The target is the splicing factor PWI from Botryosphaeriaceae.

Target sequence, possibly a single domain: MKLLKSTKFPPEFEEKVDTTKVQMDIMKKWIATKIQQILENDDDMVVDFVYNLLDGERYPDPKKLQIALGGFLHEDAPRFVKEFWSLCLSAQSNKDTLGVPRELLEMKKDEMKQDKVRRIHPV

Starting nanobody binder, numbered sequentially along the chain: QVKLQESGGGLVQPGGSLRLSCASSVPLSSFNSHGWYRQAPGKQRELVAGIPSTGVTAYADSVKGRFTISRDDAKNTVFLQMNSLTTEDTAVYYCNAAKIRRGDNRYYWGQGTQVTVSS

Folding the sequences together gives this model.
């Protein structure tokens, strides 16, 4: 990295997310939708890069994620990662939603209807 | 007129190593991302390793700890060091460079280089 700044991160980034407590298939769909909105296209290369950063990481690092995405999303990267992290923290702290952020409950309900019709692989 | 040329593929025994190179006809700083993809017969092309201009690398789960992506800006070349190869790594490997901007994503691909892992 050519420019490592003393970036002030949101205090939420100090809180750990245990991805075994989060339905990451739901989070991945949110990631894809949000990145494609930010980039104003249906590009999947940046999405796949983010998936590779997250896959196999039980305790992801949101600071690393924000730095990595700065080259793609520029000024939108901090806002994207802050929202992503807040959703993950919401999901893991709310046992009633079984790892789904409350903010995304309608998305999960719609996906469950599609799964009954098509049997889509969750990951 | 960007041109990417892969080299370094070939036949190797399981447990062996290969180093792939991707030479760029323009400076690597012209792009905000570089990567290696692979496609095995009957499978979809997958992103194996990525190195954006920020330098934070990411790897497909199946290759973490075995593969390393790197770049040499002075040589305009991106590398993929592949260690501990298995037959599951057999594929055509493509280097990729990208200029990713809001509303204008441009991708440049090499021709591909075959990697075959067989005893």
């Amino acid at each position: 990295m050519k420019l490592l700044k003393s970036t002030k991160f949101p205090p939420e980034f100090e809180e750990k997310v245990d991805t075994t407590k989060v339905q990451m298939d739901i989070m991945k769909k949110w990631i894809a939708t949000k990145i494609q909105q930010i980039l104003e296209n249906d590009d999947d290369m940046v999405v796949d890069f983010v998936y590779n950063l997250l896959d196999g990481e039980r305790y992801p690092d949101p600071k690393k994620l924000q730095i990595a995405l700065g080259g793609f999303l520029h000024e939108d990267a901090p806002r994207f990662v802050k929202e992503f992290w807040s959703l993950c923290l919401s999901a893991q702290s709310n046992k009633d939603t079984l790892g789904v952020p409350r903010e995304l409950l309608e998305m999960k309900k719609d996906e469950m209807k599609q799964d009954k019709v098509r049997r889509i692989h969750p990951v | 007129q960007v041109k990417l040329q892969e080299s370094g593929g070939g036949l190797v025994q399981p447990g062996g190593s290969l180093r792939l190179s991707c030479a760029s006809s323009v400076p690597l700083s012209s792009f905000n991302s570089h990567g290696w993809y692979r496609q095995a017969p009957g499978k979809q092309r997958e992103l194996v390793a990525g190195i954006p201009s920020t330098g934070v690398t990411a790897y497909a789960d199946s290759v973490k700890g075995r593969f390393t992506i790197s770049r040499d800006d002075a040589k305009n070349t991106v590398f993929l060091q592949m260690n501990s190869l298995t037959t599951e790594d057999t594929a055509v490997y493509y280097c990729n460079a990208a200029k990713i901007r809001r509303g204008d994503n441009r991708y440049y691909w090499g021709q591909g280089t075959q990697v075959t892992v067989s005893s």

All structures and binding effects here come from computation, not from measurement.

Does the Asn32Arg variant enhance binding to the target?

No, it sharply reduces predicted binding. In the binder's CDR1 loop, arginine keeps asparagine's hydrogen bond to the backbone of target Gly71 and adds one to His74. However, binder Ile100 loses target Met45 and Val46, and binder Lys64 loses its bond to target Asn52. The longer side chain may unsettle the wider fit.

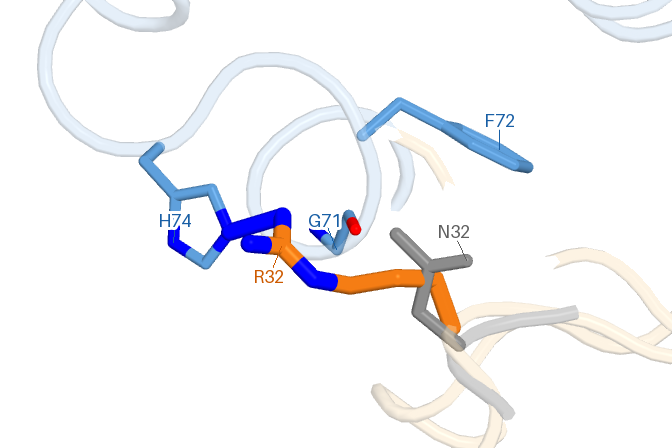
Asn32Arg is shown with the old side chain gray, the new one orange, and target Gly71, Phe72 and His74 blue. Dashes in these pictures mark polar contacts in a single prediction; a bond that most other predictions lack is treated as absent in the text.

Can you say whether Asn105Ser raises binding?

It does in the prediction, and it enters the working design. This CDR3 residue hydrogen-bonds to target Asn41 before and after, while binder Tyr37 and Asn96 gain contact with target Met45. A shorter polar group may let neighboring surfaces settle closer.

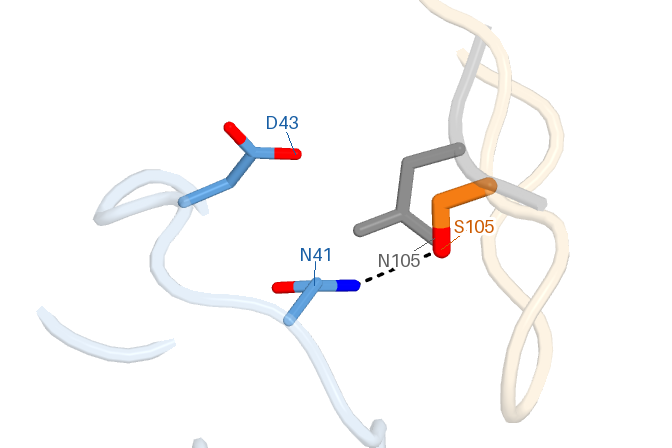
Asn105Ser is shown with target Asn41 and Asp43.

If the Tyr107His variant were made, would it lose grip on the target?

No, its grip is predicted to tighten, and the substitution is kept. Like tyrosine, this CDR3 histidine hydrogen-bonds to target Asp43 and rests against Asp43 and Met45. Binder Ser105 now also bonds to Asp43, though binder Arg102 loses packing with target Ile38. The smaller ring may leave room for two partners around the acidic side chain.

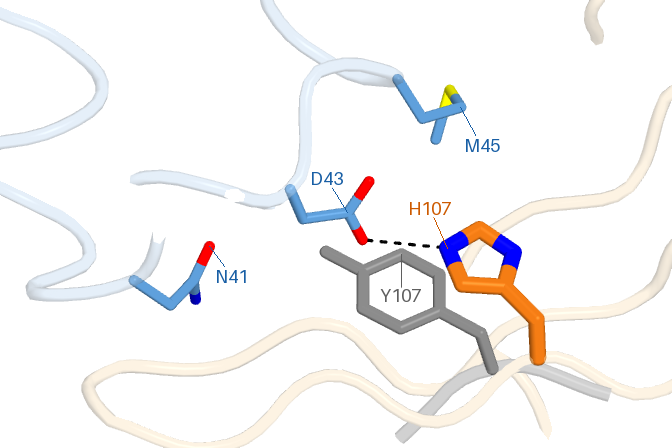
Tyr107His is shown with target Asn41, Asp43 and Met45.

May I ask whether combining Ala58Val, Tyr59Asn, Arg102Trp and His107Arg is bad news for binding?

Yes, it is very bad news for predicted binding. In the working design, Ala58 in CDR2 sits against target Phe49, Asn52 and Leu53, while binder Tyr59 only grazes Asn52. Binder Arg102 forms salt bridges with target Glu40 and Asp76, and binder His107 bonds to target Asp43. The variant cannot be placed reliably, so contacts cannot identify the cause.

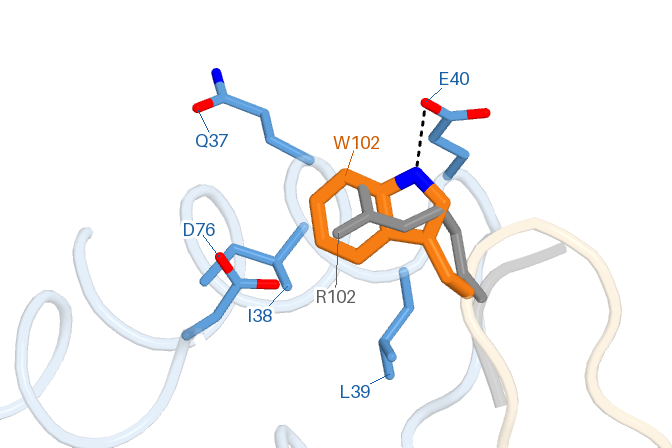
Arg102Trp is shown with target Ile38, Glu40 and Asp76.

Does the Pro52Ala variant represent an improvement in binding?

No, modelled binding is neither better nor worse, so proline stays. Either residue at this CDR2 position touches target Phe49 and Phe72, although binder Leu47 loses Phe49 in the variant. A small nonpolar side chain seems sufficient against these aromatic rings.

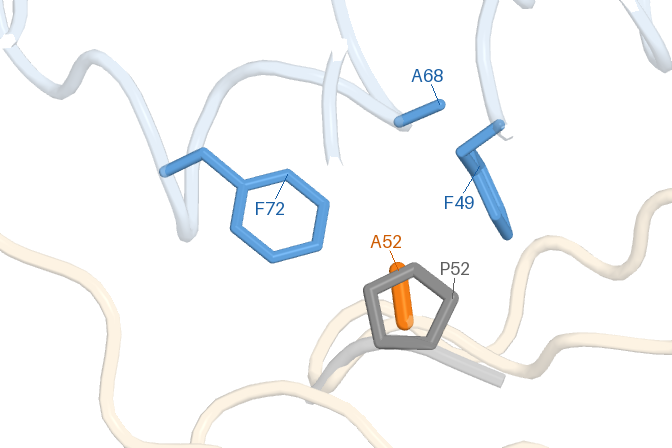
Pro52Ala is shown with target Phe49, Ala68 and Phe72.

I hope you don't mind my asking, but does Asn32Ser reduce the binder's hold?

No, the predicted hold is essentially unaffected, and the working design stands. Serine keeps contact with target Phe72 but loses the bond to Gly71, suggesting that this bond is dispensable. Binder Asp61 also approaches the similarly charged target Asp55.

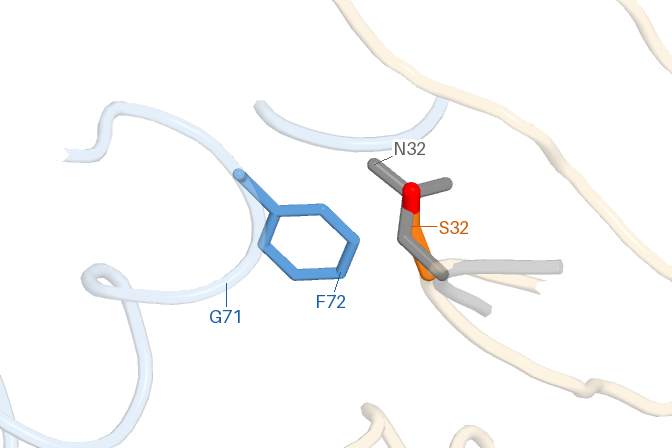
Asn32Ser is shown with target Gly71 and Phe72.

Does the Arg102Tyr variant enhance binding?

No, computed binding is about the same, and arginine stays. This CDR3 position gives up its salt bridges to target Glu40 and Asp76 and its bond to the Ile38 backbone. Tyrosine instead lies against target Ile38, Leu39 and His74 and hydrogen-bonds to Asp76 and the Leu73 backbone, which plausibly compensates.

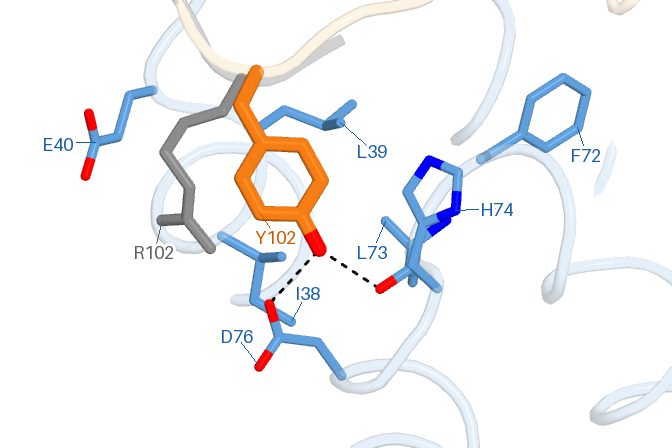
Arg102Tyr is shown with target Ile38, Glu40, Leu73 and Asp76.

Can you say whether Val56Pro, Ile100Phe, Arg102Glu and Gly103Ala together raise binding?

They don't; they lower predicted binding greatly, leaving no dependable model of the complex. Beforehand, binder Val56 touches target Lys64, Ile67 and Ala68, binder Ile100 nestles among target Leu39, Met45, Val46 and Phe72, and binder Gly103 bonds backbone to backbone with Leu39. Glutamate at 102 could repel target Glu40 and Asp76, but this round does not isolate that effect.

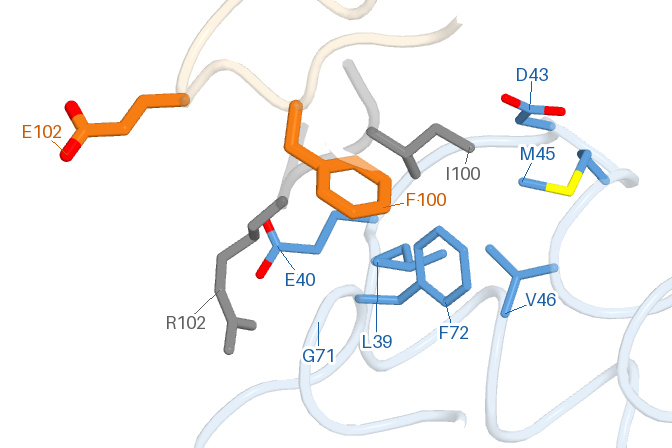
Ile100Phe and Arg102Glu are overlaid on the earlier design's pose, with target Leu39, Glu40, Val46 and Phe72.

If a variant with Ser53Phe, Arg102Ser, Gly103Lys and Ser105Thr were made, would it lose grip?

Yes, its grip is expected to loosen greatly. Binder Ser53 originally just brushes target Gly71, whereas the three CDR3 residues bond to target Ile38, Leu39, Glu40, Asp43 and Asp76. Disturbing that polar network may be costly, but the variant's placement is too uncertain to tell.

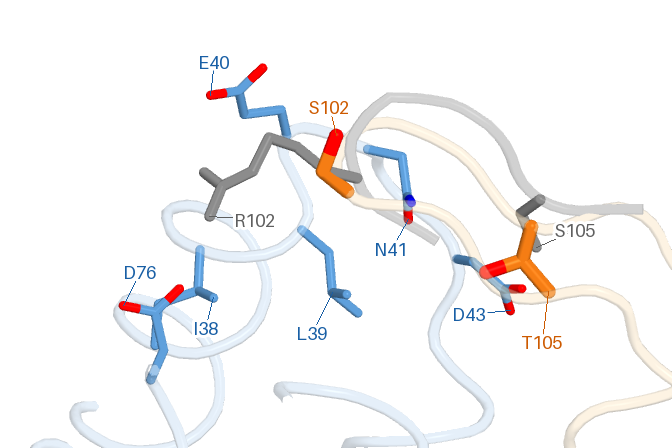
Arg102Ser and Ser105Thr are overlaid on the earlier design's pose, with target Glu40, Asn41, Asp43 and Asp76.

May I ask whether the set Pro52Ser, Val56Tyr, Arg101Asn and Gly103Phe is bad news for binding?

Yes, the prediction is much worse. Binder Ser52 retains target Phe72 but loses Phe49, and binder Tyr56 trades target Lys64 and Ile67 for Leu53. Binder residue 101 switches its hydrogen bond from target Asn41 to His74, while binder Phe103 preserves the backbone bond to target Leu39. Binder Leu47, Thr54 and Ala58 also shed contacts, suggesting a poorer fit against the target's helices.

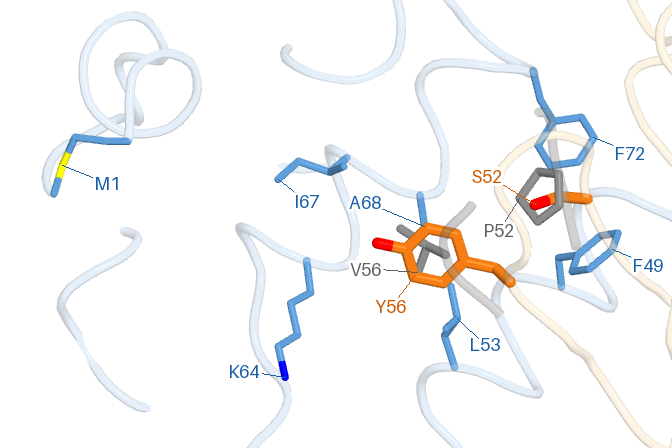
Val56Tyr and Pro52Ser are shown with target Phe49, Leu53, Ala68 and Phe72.

Does combining Thr54Gln, Thr57Met, Ala58Lys and Ser105Asn represent an improvement?

No, it is a large predicted regression, with no trustworthy binding arrangement. In the working design, Thr54 meets target Ile67 and Ala68, while binder Thr57 skims the Phe49 and Leu53 surface that binder Ala58 occupies. Longer side chains may crowd this part of the target. Ser105Asn also reverses an earlier gain, but the individual effects cannot be separated.

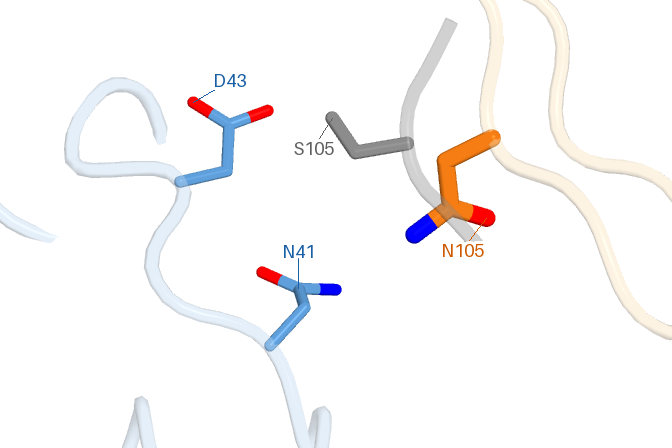
Ser105Asn is overlaid on the earlier design's pose, with target Asn41 and Asp43.

If you don't mind my asking, do Asn32Ser, Ser33Gly, Pro52Ala and Val56Ile together reduce the hold?

No, the modelled hold becomes firmer, and all four join the working design. Binder Ser32 keeps target Gly71 and Phe72, while binder Gly33 largely withdraws from Phe72. Binder Ala52 adds target Ala68, and binder Ile56 keeps target Lys64 and Ala68 but releases Ile67. Binder Thr54 gains a hydrogen bond to the Ile67 backbone, and binder Ile100 loses target Met45 but bonds through its backbone to His74. Asn32Ser and Pro52Ala are each neutral alone, so the gain may come from the other two substitutions or from the combination.

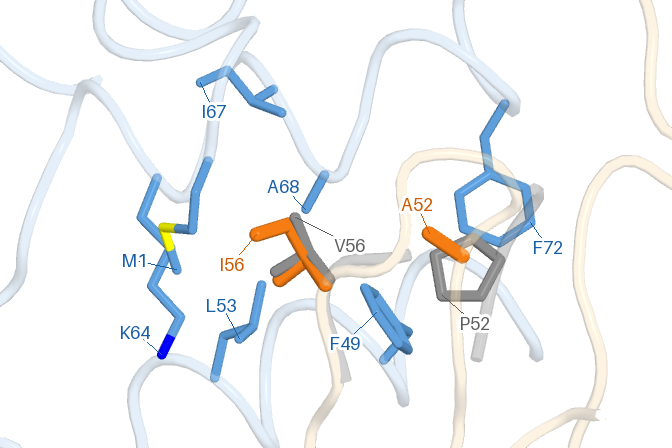
Val56Ile and Pro52Ala are shown with target Phe49, Lys64, Ala68 and Phe72.

Does the variant with Gly50Phe, Thr54Ser, Asn96Tyr and Ile100Pro enhance binding?

No, it strongly reduces predicted binding. Binder Phe50 gains packing against target Phe49 and Phe72, as does binder Tyr96 against target Met45. But binder Ser54 loses the bond to target Ile67, and binder Pro100 gives up target Leu39, Val46 and Phe72 along with the His74 bond. Proline restricts the backbone and cannot donate a hydrogen bond. These losses may together outweigh the added aromatic contacts.

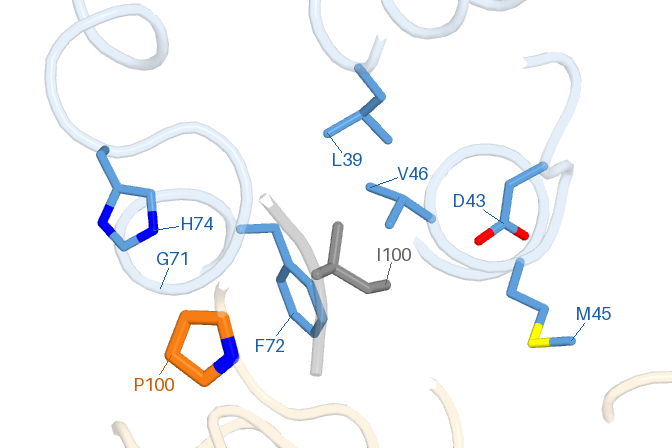
Ile100Pro is shown with target Leu39, Val46, Phe72 and His74.

Can you say whether Ala58Arg raises binding?

It doesn't; it lowers computed binding steeply. Arginine retains target Phe49, Asn52 and Leu53 and even adds a hydrogen bond to Asn52. Yet binder Ala52 loses target Phe49 and Phe72, and binder Leu47 loses target Asp48. The long, charged side chain probably pries neighboring surfaces apart.

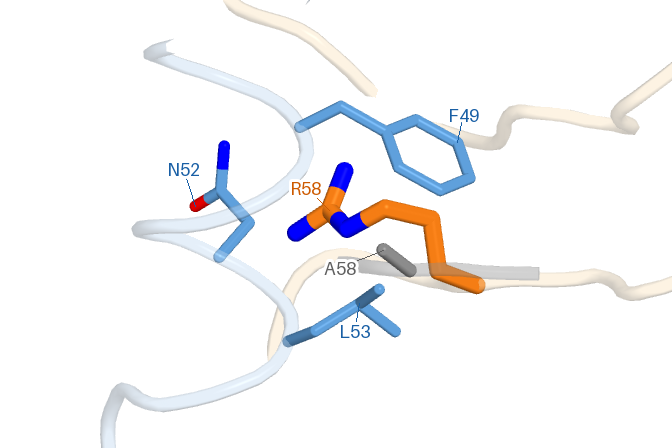
Ala58Arg is shown with target Phe49, Asn52 and Leu53.

If the Ser32Asn variant were made, would it lose grip?

No, its predicted grip stays about the same, so serine remains. Both residues bond to the backbone of target Gly71 and touch Phe72. Binder Ile100 regains target Met45 but loses its His74 bond, and binder Ser105 loses its bond to target Asn41, with no evident net effect.

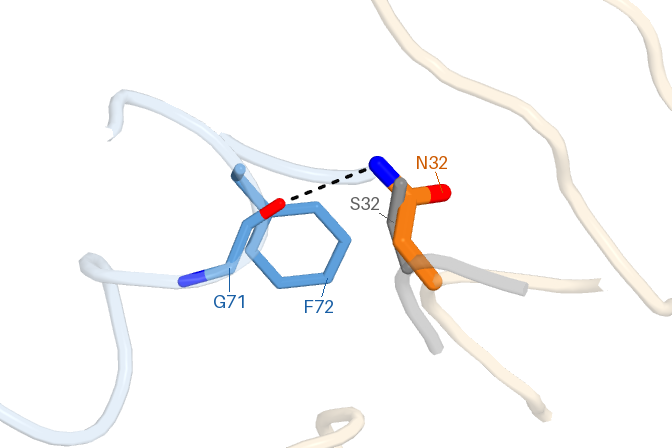
Ser32Asn is shown with target Gly71 and Phe72.

May I ask whether Gly33Glu, Ile100Ser, Arg101Lys and Arg102Gly together are bad news for binding?

Yes, very bad news in the prediction, and they are not kept. Binder Gly33 and Arg101 make only glancing contacts beforehand, but the other substitutions remove Ile100's hydrophobic bulk and Arg102's charge. Losing both could explain the drop, though no reliable structure confirms it.

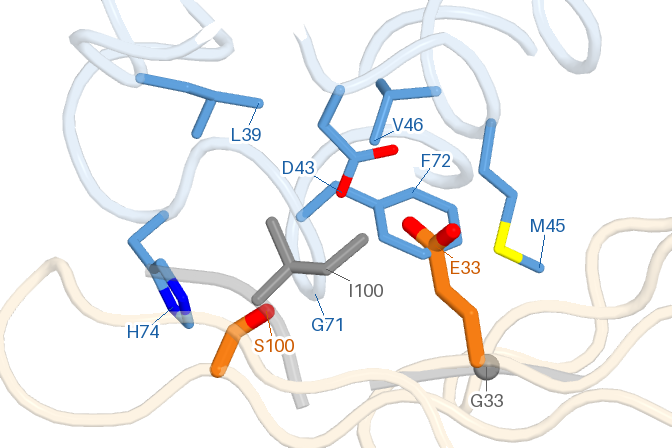
Ile100Ser and Gly33Glu are overlaid on the earlier design's pose, with target Leu39, Met45, Val46 and Phe72.

Which design comes out best overall?

It carries Asn32Ser, Ser33Gly, Pro52Ala, Val56Ile, Asn105Ser and Tyr107His. It is predicted to bind far better than the starting nanobody, with a confidently modelled interface.

Its sequence is: QVKLQESGGGLVQPGGSLRLSCASSVPLSSFSGHGWYRQAPGKQRELVAGIASTGITAYADSVKGRFTISRDDAKNTVFLQMNSLTTEDTAVYYCNAAKIRRGDSRHYWGQGTQVTVSS

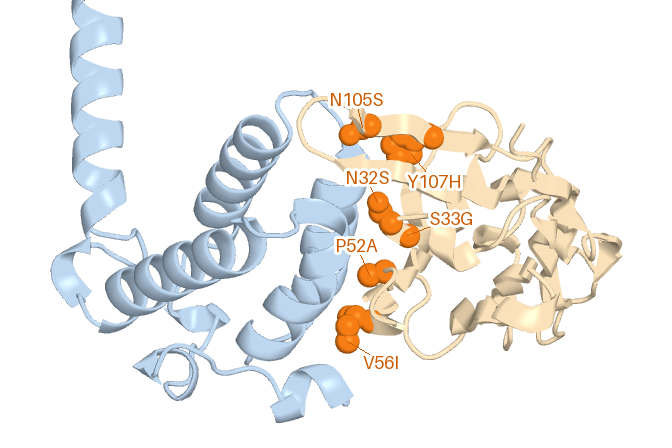
The whole final complex shows the target in pale blue and the binder in pale orange, with side chains that differ from the start as orange spheres.

What does this target want from a binder?

The predictions favor compact side chains against the helical surface around target Phe49, Leu53, Ala68 and Phe72. On the binder, that means alanine or proline at 52, threonine at 54, isoleucine or valine at 56 and alanine at 58, supported by framework Leu47. Serine or asparagine suits binder position 32, beside target Gly71.

In CDR3, they favor keeping hydrophobic Ile100 against target Leu39, Val46 and Phe72, and binder Gly103 beside the Leu39 backbone, although neither position is varied alone. Binder position 102 accepts arginine or tyrosine, both able to engage target Asp76. The binder's small, polar Ser105 and its His107 suit the target loop bearing Asn41 and Asp43.

The predictions disfavor arginine at binder positions 32 and 58, where an added hydrogen bond comes with lost packing elsewhere. They also go against every tested combination that enlarges binder Ala58 or replaces Ile100 or Gly103.